Sequence changes in a nanobody against a molybdopterin synthase sulfur carrier subunit

The surface covered here mixes greasy and charged ground. Neighbouring strands supply hydrophobic side chains alongside lysines, an arginine and a glutamate, and loops at the edges add a glutamine and an exposed phenylalanine. The target is the molybdopterin synthase sulfur carrier subunit from Bacteroidota, a small protein that carries sulfur for building the molybdenum cofactor. The binder is a nanobody, a single antibody domain that makes contact through three variable loops (CDR1 to CDR3) and parts of its framework.

Structures and binding effects alike come from computer prediction, not from laboratory measurement. Residues are numbered sequentially along each chain, not by an antibody scheme.

Target sequence: MQIKLKYFGEIAELIGSTEEVIKVDEGYYSNHLCNLLEKKHRGINSINYRIAINQAISNDTVVLNEADEVAFLPSFAGG

Starting nanobody: EVQLQESGGGLVQAGGSLRLSCAASGSTFRIFYAGWYRQAPGKQREVVAVITSGGSTEYVDSVKGRFTISRDNAKNTVYLQMNSLKPEDTAVYYCNVIFAKAPLSSEWGKGTLVTVSS

The predicted pose of the binder on its target:
């Protein structure tokens, strides 16, 4: 399935792009997606961020669906 | 075309206060997520404060208790109240506003210089 990734703020500057489309297995979880991107884009794990799935801030791990939009937002919620 | 107009920067002595404003024009979409960022000479731009559409706020540790981010949804404006300013706060301050549209998109302000002298 395809997931739309949107990058904002410092995250977009580090990656060098504001968006990406990625293909993942059906039933992929949001935390697996974050881990995948941290491995793909070195340095992103040094930036505190949170995600929003389809414009809803995600506080918990959830399953992703085809064509979901996952936004990566600069944040400090990790203390 | 959406434009962000920043104001409120300037020269201030240590211990002083400034209030930055970032007004969005040319957009009918509400603010989904916004932040203030700063870039000191020779450094990378860093996030200072963020505010969600629900009004939740977060700050980098170095400004907690001194800076307050806020917004006025009716005016599509984001504010940064900066109190107890220190020389280390000297930087160009930028706002970044993410508008609630599909797909999400953001705009950067042009930057406003804040200089804090001792």
């Amino acid at each position: 399935m395809q997931i739309k990734l949107k990058y904002f703020g410092e995250i977009a500057e580090l990656i060098g792009s504001t968006e990406e489309v990625i293909k993942v297995d059906e039933g992929y979880y949001s935390n697996h997606l974050c881990n995948l991107l941290e491995k793909k884009h070195r340095g992103i794990n040094s930036i505190n961020y949170r995600i929003a799935i389809n414009q809803a801030i995600s506080n918990d791990t959830v399953v992703l669906n085809e064509a979901d939009e996952v936004a990566f937002l600069p944040s400090f919620a990790g203390g | 075309e959406v434009q962000l107009q920043e104001s409120g920067g300037g020269l201030v002595q240590a211990g002083g206060s400034l209030r930055l404003s970032c007004a969005a024009s040319g957009s009918t979409f509400r603010i989904f997520y916004a932040g203030w960022y700063r870039q000191a000479p020779g450094k990378q731009r860093e996030v200072v404060a963020v505010i969600t559409s629900g009004g939740s706020t977060e700050y980098v540790d170095s400004v907690k208790g001194r800076f307050t981010i806020s917004r006025d949804n009716a005016k599509n404006t984001v504010y940064l109240q900066m109190n107890s300013l220190k020389p280390e706060d000297t930087a160009v301050y930028y706002c970044n506003v993410i508008f609630a549209k599909a797909p999400l998109s953001s705009e950067w302000g042009k930057g406003t210089l804040v200089t804090v002298s001792s």

In the starting model, binder F32 and Y33 in CDR1 lie over the target's A52, Q55, I57 and L73. Binder E58 in CDR2 pairs with the target's R50 and also reaches S75 and F76. In CDR3, binder I98, L104 and S106 gather around the target's F8, while K101 bonds to Q55 through its backbone. The framework adds a salt bridge from binder R45 to the target's E13. Each step below changes the parent sequence, meaning the best design so far.

1. The first step makes three substitutions in the binder, E58→I + K101→V + L104→K, in CDR2 and CDR3. Predicted binding is greatly reduced, and the parent sequence stays. The parent's E58 forms a salt bridge with the target's R50 and hydrogen bonds at S75 and F76; L104 packs on F8 and Q55. The model finds no reliable placement for the variant. Isoleucine has no charge to offer R50, which probably contributes, but the three changes cannot be separated.

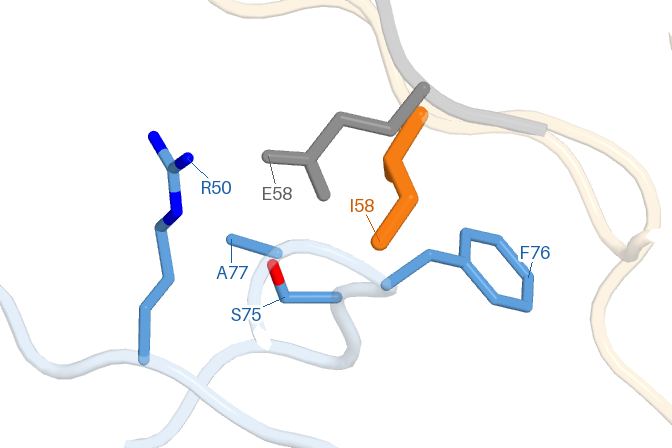
Binder E58→I, with the old side chain in gray, the new one in orange and the target's R50, S75, F76 and A77 in blue; the variant is laid onto the earlier design's pose. Throughout, dashed lines are the polar contacts of just the one model drawn; a bond that most other predictions lack is treated as absent in the text.

2. Next come F29→S + F32→Y in the binder's CDR1 and L104→F in CDR3. The variant is expected to be a much weaker binder and is dropped. F29 has no lasting contact with the target, whereas F32 covers A52 and Q55, and L104 sits against F8 and Q55. No trustworthy pose emerges to show what replaces them. The larger ring at 104 may be too bulky for its place, though the combination leaves this open.

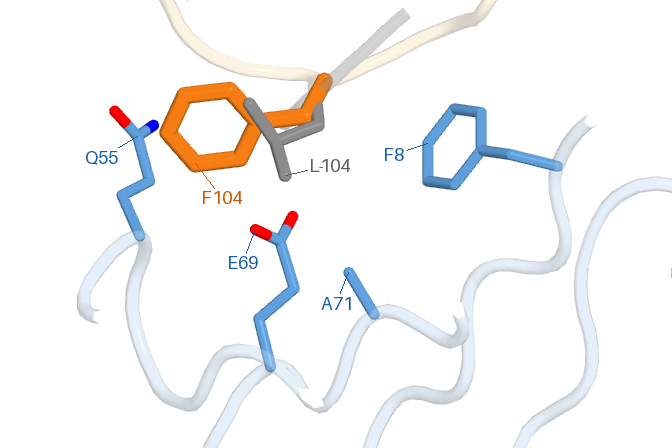
Binder L104→F near the target's F8, Q55, E69 and A71, with the variant laid onto the earlier design's pose.

3. This step pairs two CDR3 substitutions, I98→V + P103→F. Predicted binding is improved, and the pair becomes the new parent sequence. V98 still packs on the target's F8. At 103, proline was only at the edge of E69, while phenylalanine packs against it. Elsewhere, binder R30 gains a hydrogen bond to Q55, F32 reaches I57, and the backbone of A102 bonds to Q55. The larger side chain at 103 plausibly covers more of the target, but the two changes arrive together.

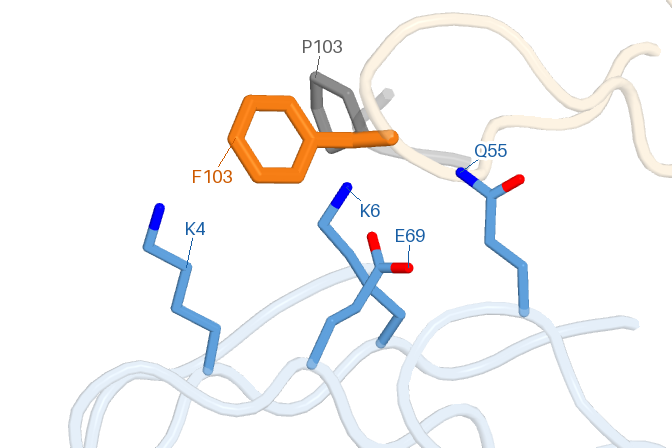
Binder P103→F beside the target's K4, K6, Q55 and E69.

4. The binder now takes F32→V in CDR1 + Y59→H in CDR2. This is predicted to bind far more weakly, so the parent sequence is kept. F32 had been packing on the target's A52, Q55 and I57, while Y59 only grazed F76. The variant yields no dependable pose. Valine is smaller than phenylalanine and lacks its ring, so it probably covers this patch less well; the share due to histidine is unknown.

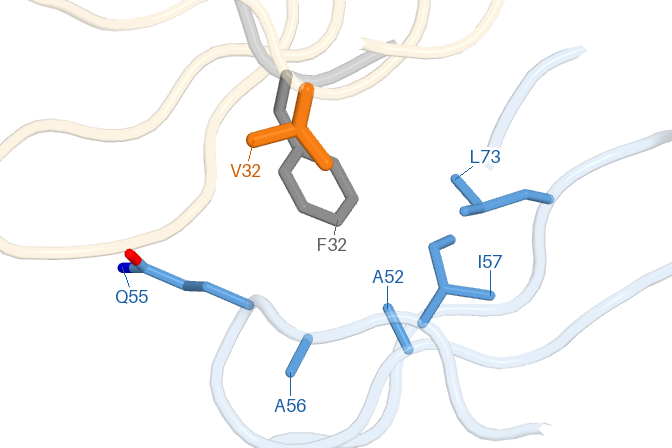
Binder F32→V facing the target's A52, Q55, A56, I57 and L73.

5. Two loops change at once: T52→Y in the binder's CDR2 and L104→Q in CDR3. The pair is expected to hurt binding badly, and it is not carried forward. T52 lies at the margin of the target's R50. L104 does more, packing on F8, Q55 and E69 while its backbone bonds to K6 and E69. The model cannot place the variant with confidence. A polar glutamine is likely a poorer partner for F8 than leucine, though tyrosine 52 could also be to blame.

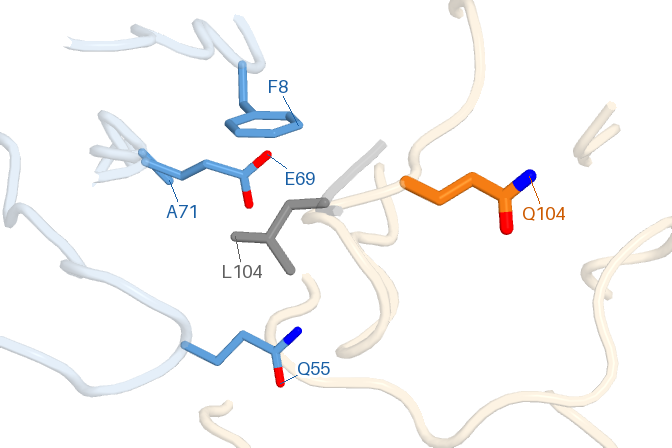
Binder L104→Q near the target's F8, Q55, E69 and A71.

6. A single substitution follows, N96→M, at the start of the binder's CDR3. It is predicted to impair binding, and the parent sequence stays. Both side chains only skirt the target's G9, so the local contact explains little. The differences lie elsewhere: binder R30 loses its hydrogen bond to Q55, Y33 its packing on R50, and Y37 its packing on G9. Swapping a polar side chain for a larger greasy one may disturb its surroundings.

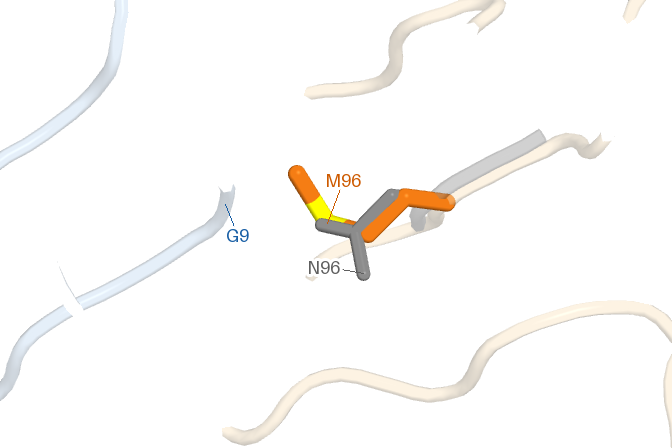
Binder N96→M beside the target's G9.

7. Y59→I in the binder's CDR2 joins F103→D in CDR3. Predicted binding is essentially unchanged, and the pair is not adopted. I59 stays at the fringe of the target's F76, as tyrosine did. D103 gives up the packing on E69 and forms salt bridges with K4 and K6, but its negative charge also sits close to that of E69. Attraction and repulsion may roughly cancel here.

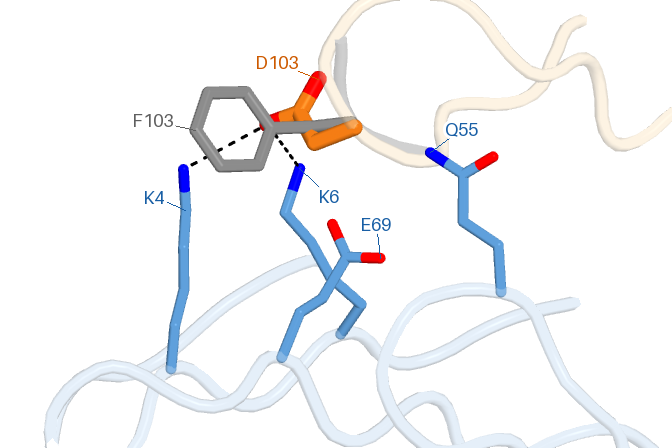
Binder F103→D among the target's K4, K6, Q55 and E69.

8. Here Y33→V is tested alone, in the binder's CDR1. Predicted binding is greatly reduced, and the parent sequence remains. Y33 packs on the target's R50 and L73, and its side chain hydrogen-bonds to the backbone of P74. With valine, the model loses any clear view of the complex. Valine has neither an aromatic ring nor a polar group, so it probably cannot replace either kind of contact.

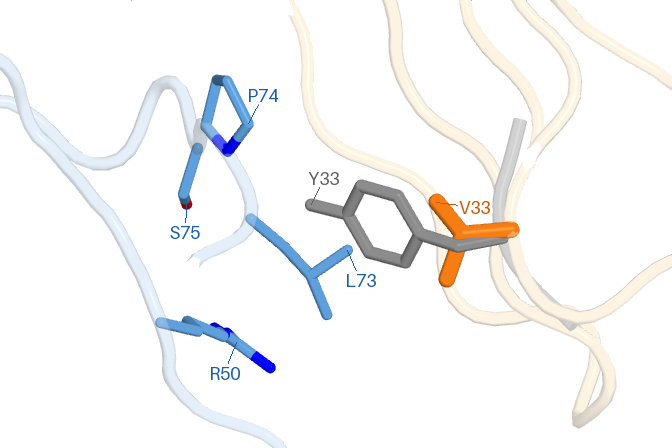
Binder Y33→V facing the target's R50, L73, P74 and S75.

9. The same CDR1 position changes again, this time as Y33→L + S105→M, the second in CDR3. The variant is predicted to bind much more weakly and is set aside. L33 packs on the target's L73 and P74 but loses the hydrogen bond to P74 and the contact with R50. Binder V50 and V98 pick up packing on P74 and L73, while F103 leaves E69 and W108 leaves G9. M105 stays at the edge of F8, as serine did. Leucine is greasy enough for L73, but its lack of a polar group is a likely weakness.

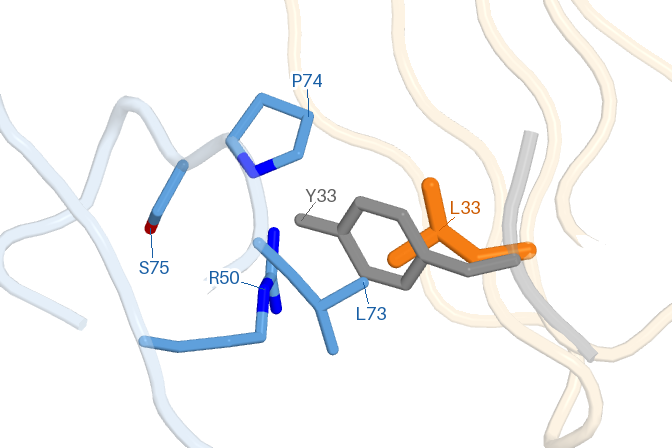
Binder Y33→L facing the target's R50, L73, P74 and S75.

10. Three substitutions come together, S56→R in the binder's CDR2 and A100→P + K101→R in CDR3. The trio is expected to help, and it is carried forward as the new parent sequence. The contacts do not explain why. R56 sits near the target's R50, a like charge; P100 remains at the margin of Q55; R101 keeps the backbone hydrogen bond to Q55; and binder R30 loses its own bond there. No single change can be credited.

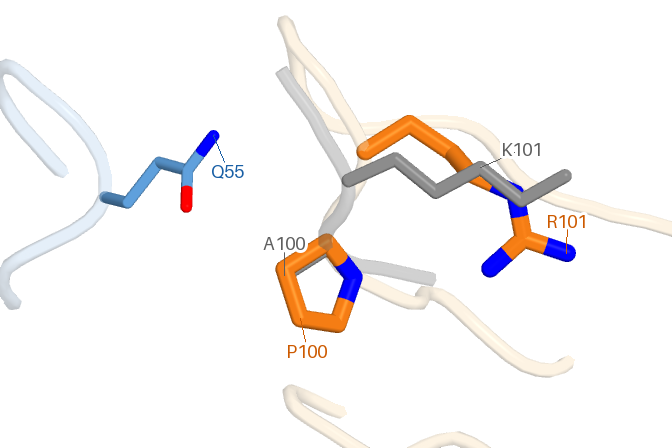
Binder A100→P and K101→R beside the target's Q55.

11. Two CDR3 positions facing the target's F8 are altered, L104→H + S106→L. This is expected to be a far weaker binder, and the parent sequence stays. L104 packs on F8 and Q55 and bonds through its backbone to K6 and E69; S106 also packs on F8. The variant has no settled pose. Histidine is more polar than leucine and probably suits F8 less well, but leucine 106 may matter too.

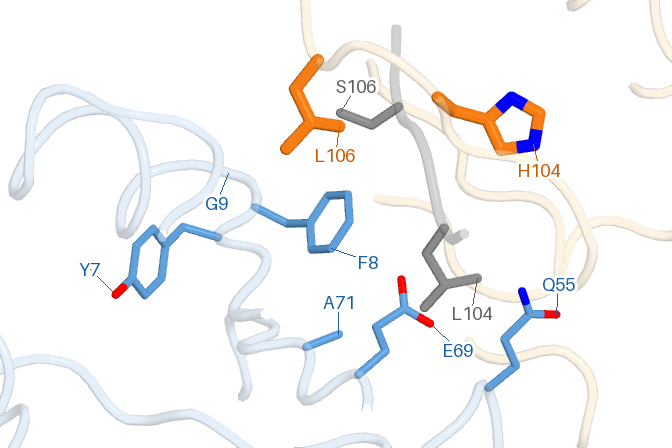
Binder L104→H and S106→L near the target's Y7, F8, G9, Q55, E69 and A71, with the variant laid onto the earlier design's pose.

12. Y33→Q is another lone change in the binder's CDR1. Binding is predicted to weaken greatly, so the substitution is dropped. Q33 still packs on the target's L73 and still hydrogen-bonds to the backbone of P74, but it loses its contacts with R50. Binder F32 gains packing on L73 as V47 loses its packing on P74. The hydrogen bond alone does not seem to be enough; the missing aromatic ring is a likely reason.

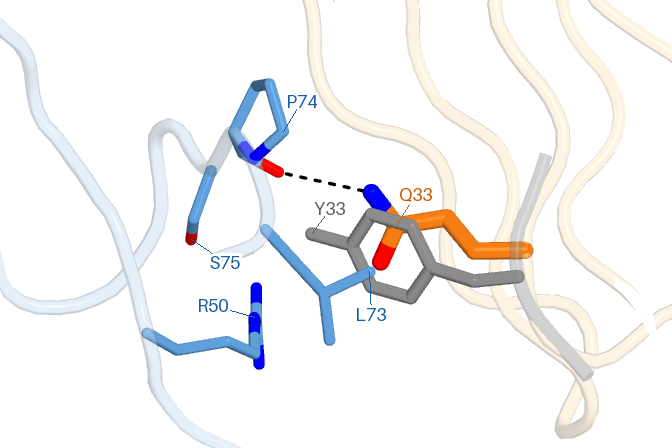
Binder Y33→Q facing the target's R50, L73, P74 and S75.

13. Y59→V is made by itself in the binder's CDR2. It is predicted to improve binding and enters the parent sequence. Both tyrosine and valine only brush the target's F76, and no other contact is seen to change. The contacts therefore give no reason for the gain, though they do suggest that an aromatic ring is not needed here.

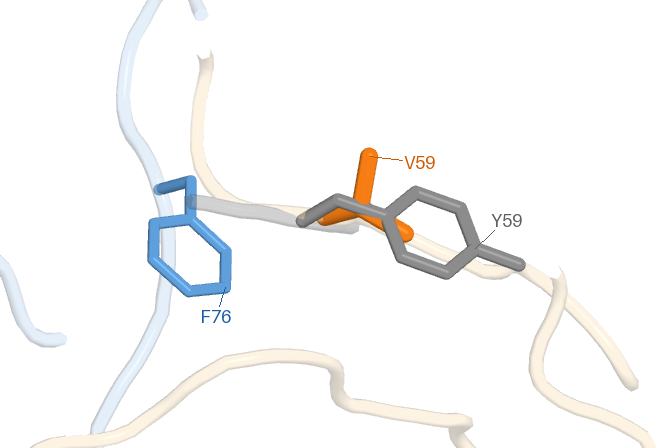
Binder Y59→V beside the target's F76.

14. The binder receives Y33→E in CDR1 + P100→Q in CDR3. Predicted binding is reduced by a wide margin, and the parent sequence is retained. E33 forms a salt bridge with the target's R50 and packs on L73 but loses the hydrogen bond to P74. Q100 gains a hydrogen bond to Q55. Binder Y37 shifts its packing from P74 to E10, and F103 leaves K4. The new polar contacts apparently do not make up for the lost aromatic ring, although two changes are in play.

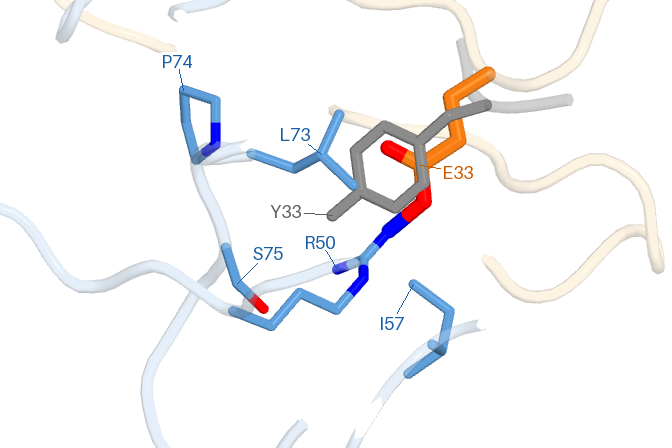
Binder Y33→E facing the target's R50, I57, L73, P74 and S75.

15. R30→S removes a positive charge from the binder's CDR1. Predicted binding stays about the same, and the change is not adopted. In this parent, R30 has no steady contact with the target, and neither does S30. That fits the flat result.

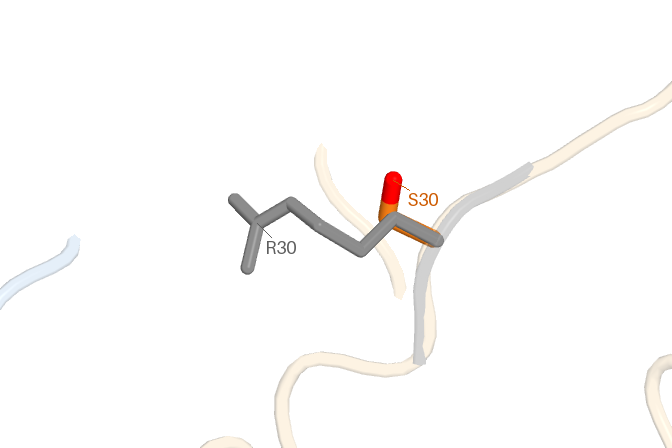
Binder R30→S, with no target residue close enough to be drawn.

16. F103→P puts the starting residue back at this CDR3 position of the binder. The variant is predicted to bind more weakly, so phenylalanine stays. F103 packs on the target's K4 and E69; P103 packs on K6 instead, and binder F32 loses its contact with I57. Proline is smaller and has no aromatic ring, so it probably covers less of this charged patch.

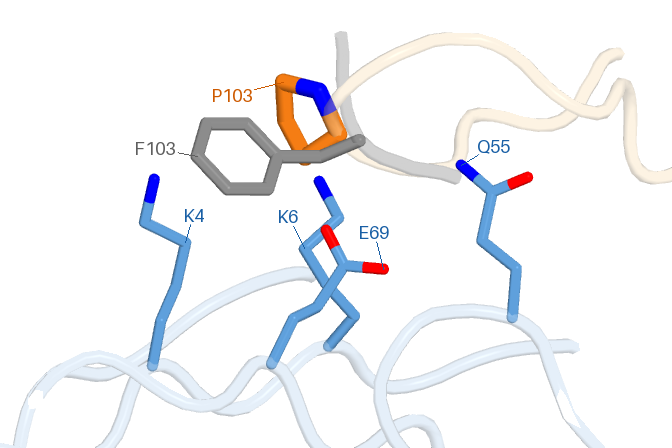
Binder F103→P among the target's K4, K6, Q55 and E69.

17. Another trio combines V50→W in the binder's CDR2 with F103→D + S105→V in CDR3. It is expected to hurt binding severely, and the parent sequence is unchanged. V50 packs on the target's F76, F103 on K4 and E69, and S105 lies at the edge of F8. No convincing pose is found for the variant. Tryptophan is much larger than valine and may not fit, but the trio does not isolate it.

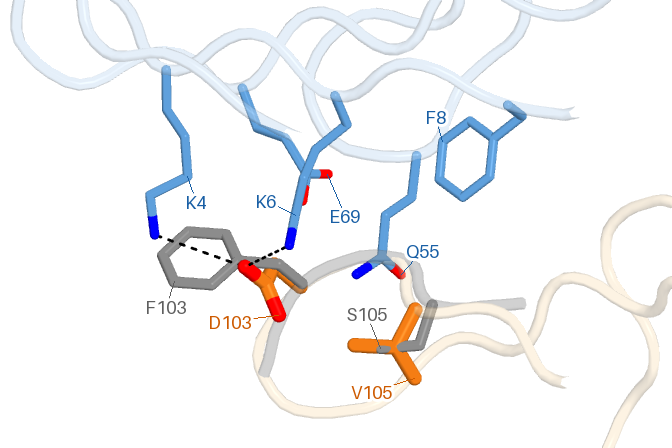
Binder F103→D and S105→V near the target's K4, K6, F8, Q55 and E69.

18. P100→A + S106→E are both in the binder's CDR3. Predicted binding is reduced, and the pair is rejected. A100 stays at the margin of the target's Q55. E106 keeps packing on F8 and adds a hydrogen bond to the backbone of G9. Yet binder Y37 loses P74, and V47 loses both its packing on E10 and its backbone hydrogen bond there. A negative charge may sit poorly this close to E10, but the alanine could also contribute.

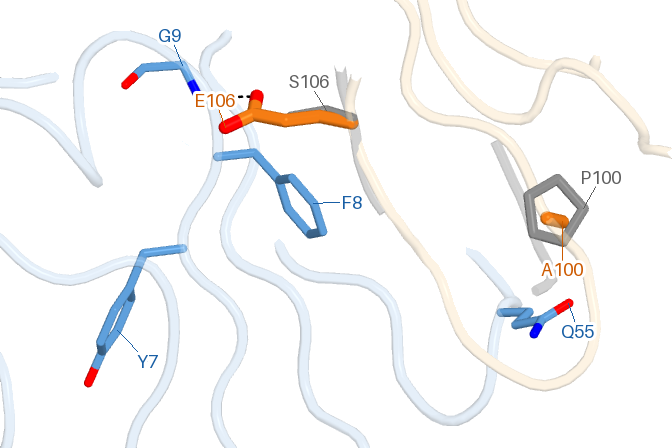
Binder S106→E and P100→A near the target's Y7, F8, G9 and Q55.

19. The last step is S105→Q, alone in the binder's CDR3. Predicted binding is unchanged, and the parent sequence stands. Serine and glutamine both lie at the edge of the target's F8 without settling on it, so a longer polar side chain appears to be tolerated but brings no new contact.

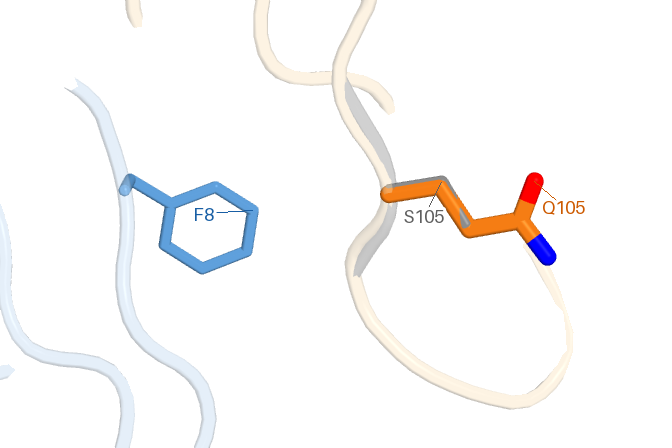
Binder S105→Q beside the target's F8.

The best design is therefore the parent sequence set at step 13. It carries S56→R, Y59→V, I98→V, A100→P, K101→R and P103→F, and is predicted to bind far more tightly than the starting nanobody.

Final nanobody: EVQLQESGGGLVQAGGSLRLSCAASGSTFRIFYAGWYRQAPGKQREVVAVITSGGRTEVVDSVKGRFTISRDNAKNTVYLQMNSLKPEDTAVYYCNVVFPRAFLSSEWGKGTLVTVSS

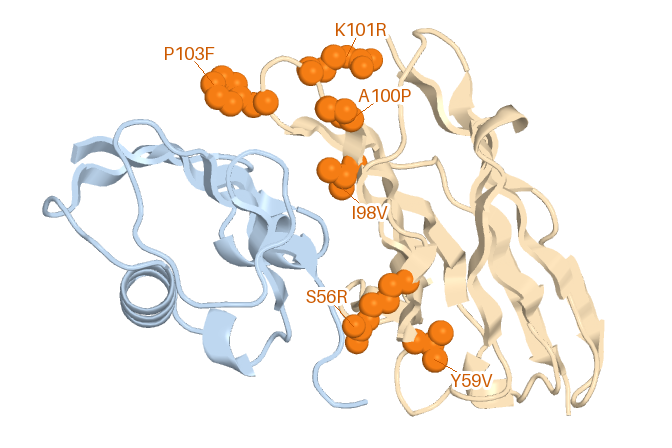
The whole final complex, with the target in pale blue, the binder in pale orange and the side chains that differ from the start as orange spheres.

What this target wants from a binder, as far as the predictions show, is clearest at binder position 33. They favor tyrosine there, a ring against R50 and L73 with a polar group for the backbone of P74. Valine and glutamine each fail alone, and leucine and glutamate fail in pairs, so greasiness, a hydrogen bond or a charge by itself seems insufficient.

Position 103 favors phenylalanine over proline beside K4 and E69. Aspartate held level in one pair but was part of a trio that failed, so it remains uncertain. Leucine at 104, against F8 and Q55, looks worth keeping: lysine, phenylalanine, glutamine and histidine all fared badly, though always alongside other changes. The same caution applies to phenylalanine at 32, glutamate at 58 opposite R50, valine at 50 and serine at 106. The salt bridge from R45 to E13 was never tested.

Around the edges there is more freedom. Valine suits 59, and positions 30 and 105 each accept a polar replacement without a predicted change. The trio at 56, 100 and 101 helps as a set, for reasons the contacts do not reveal. The predictions advise against methionine at 96 and, above all, against giving up the tyrosine at 33.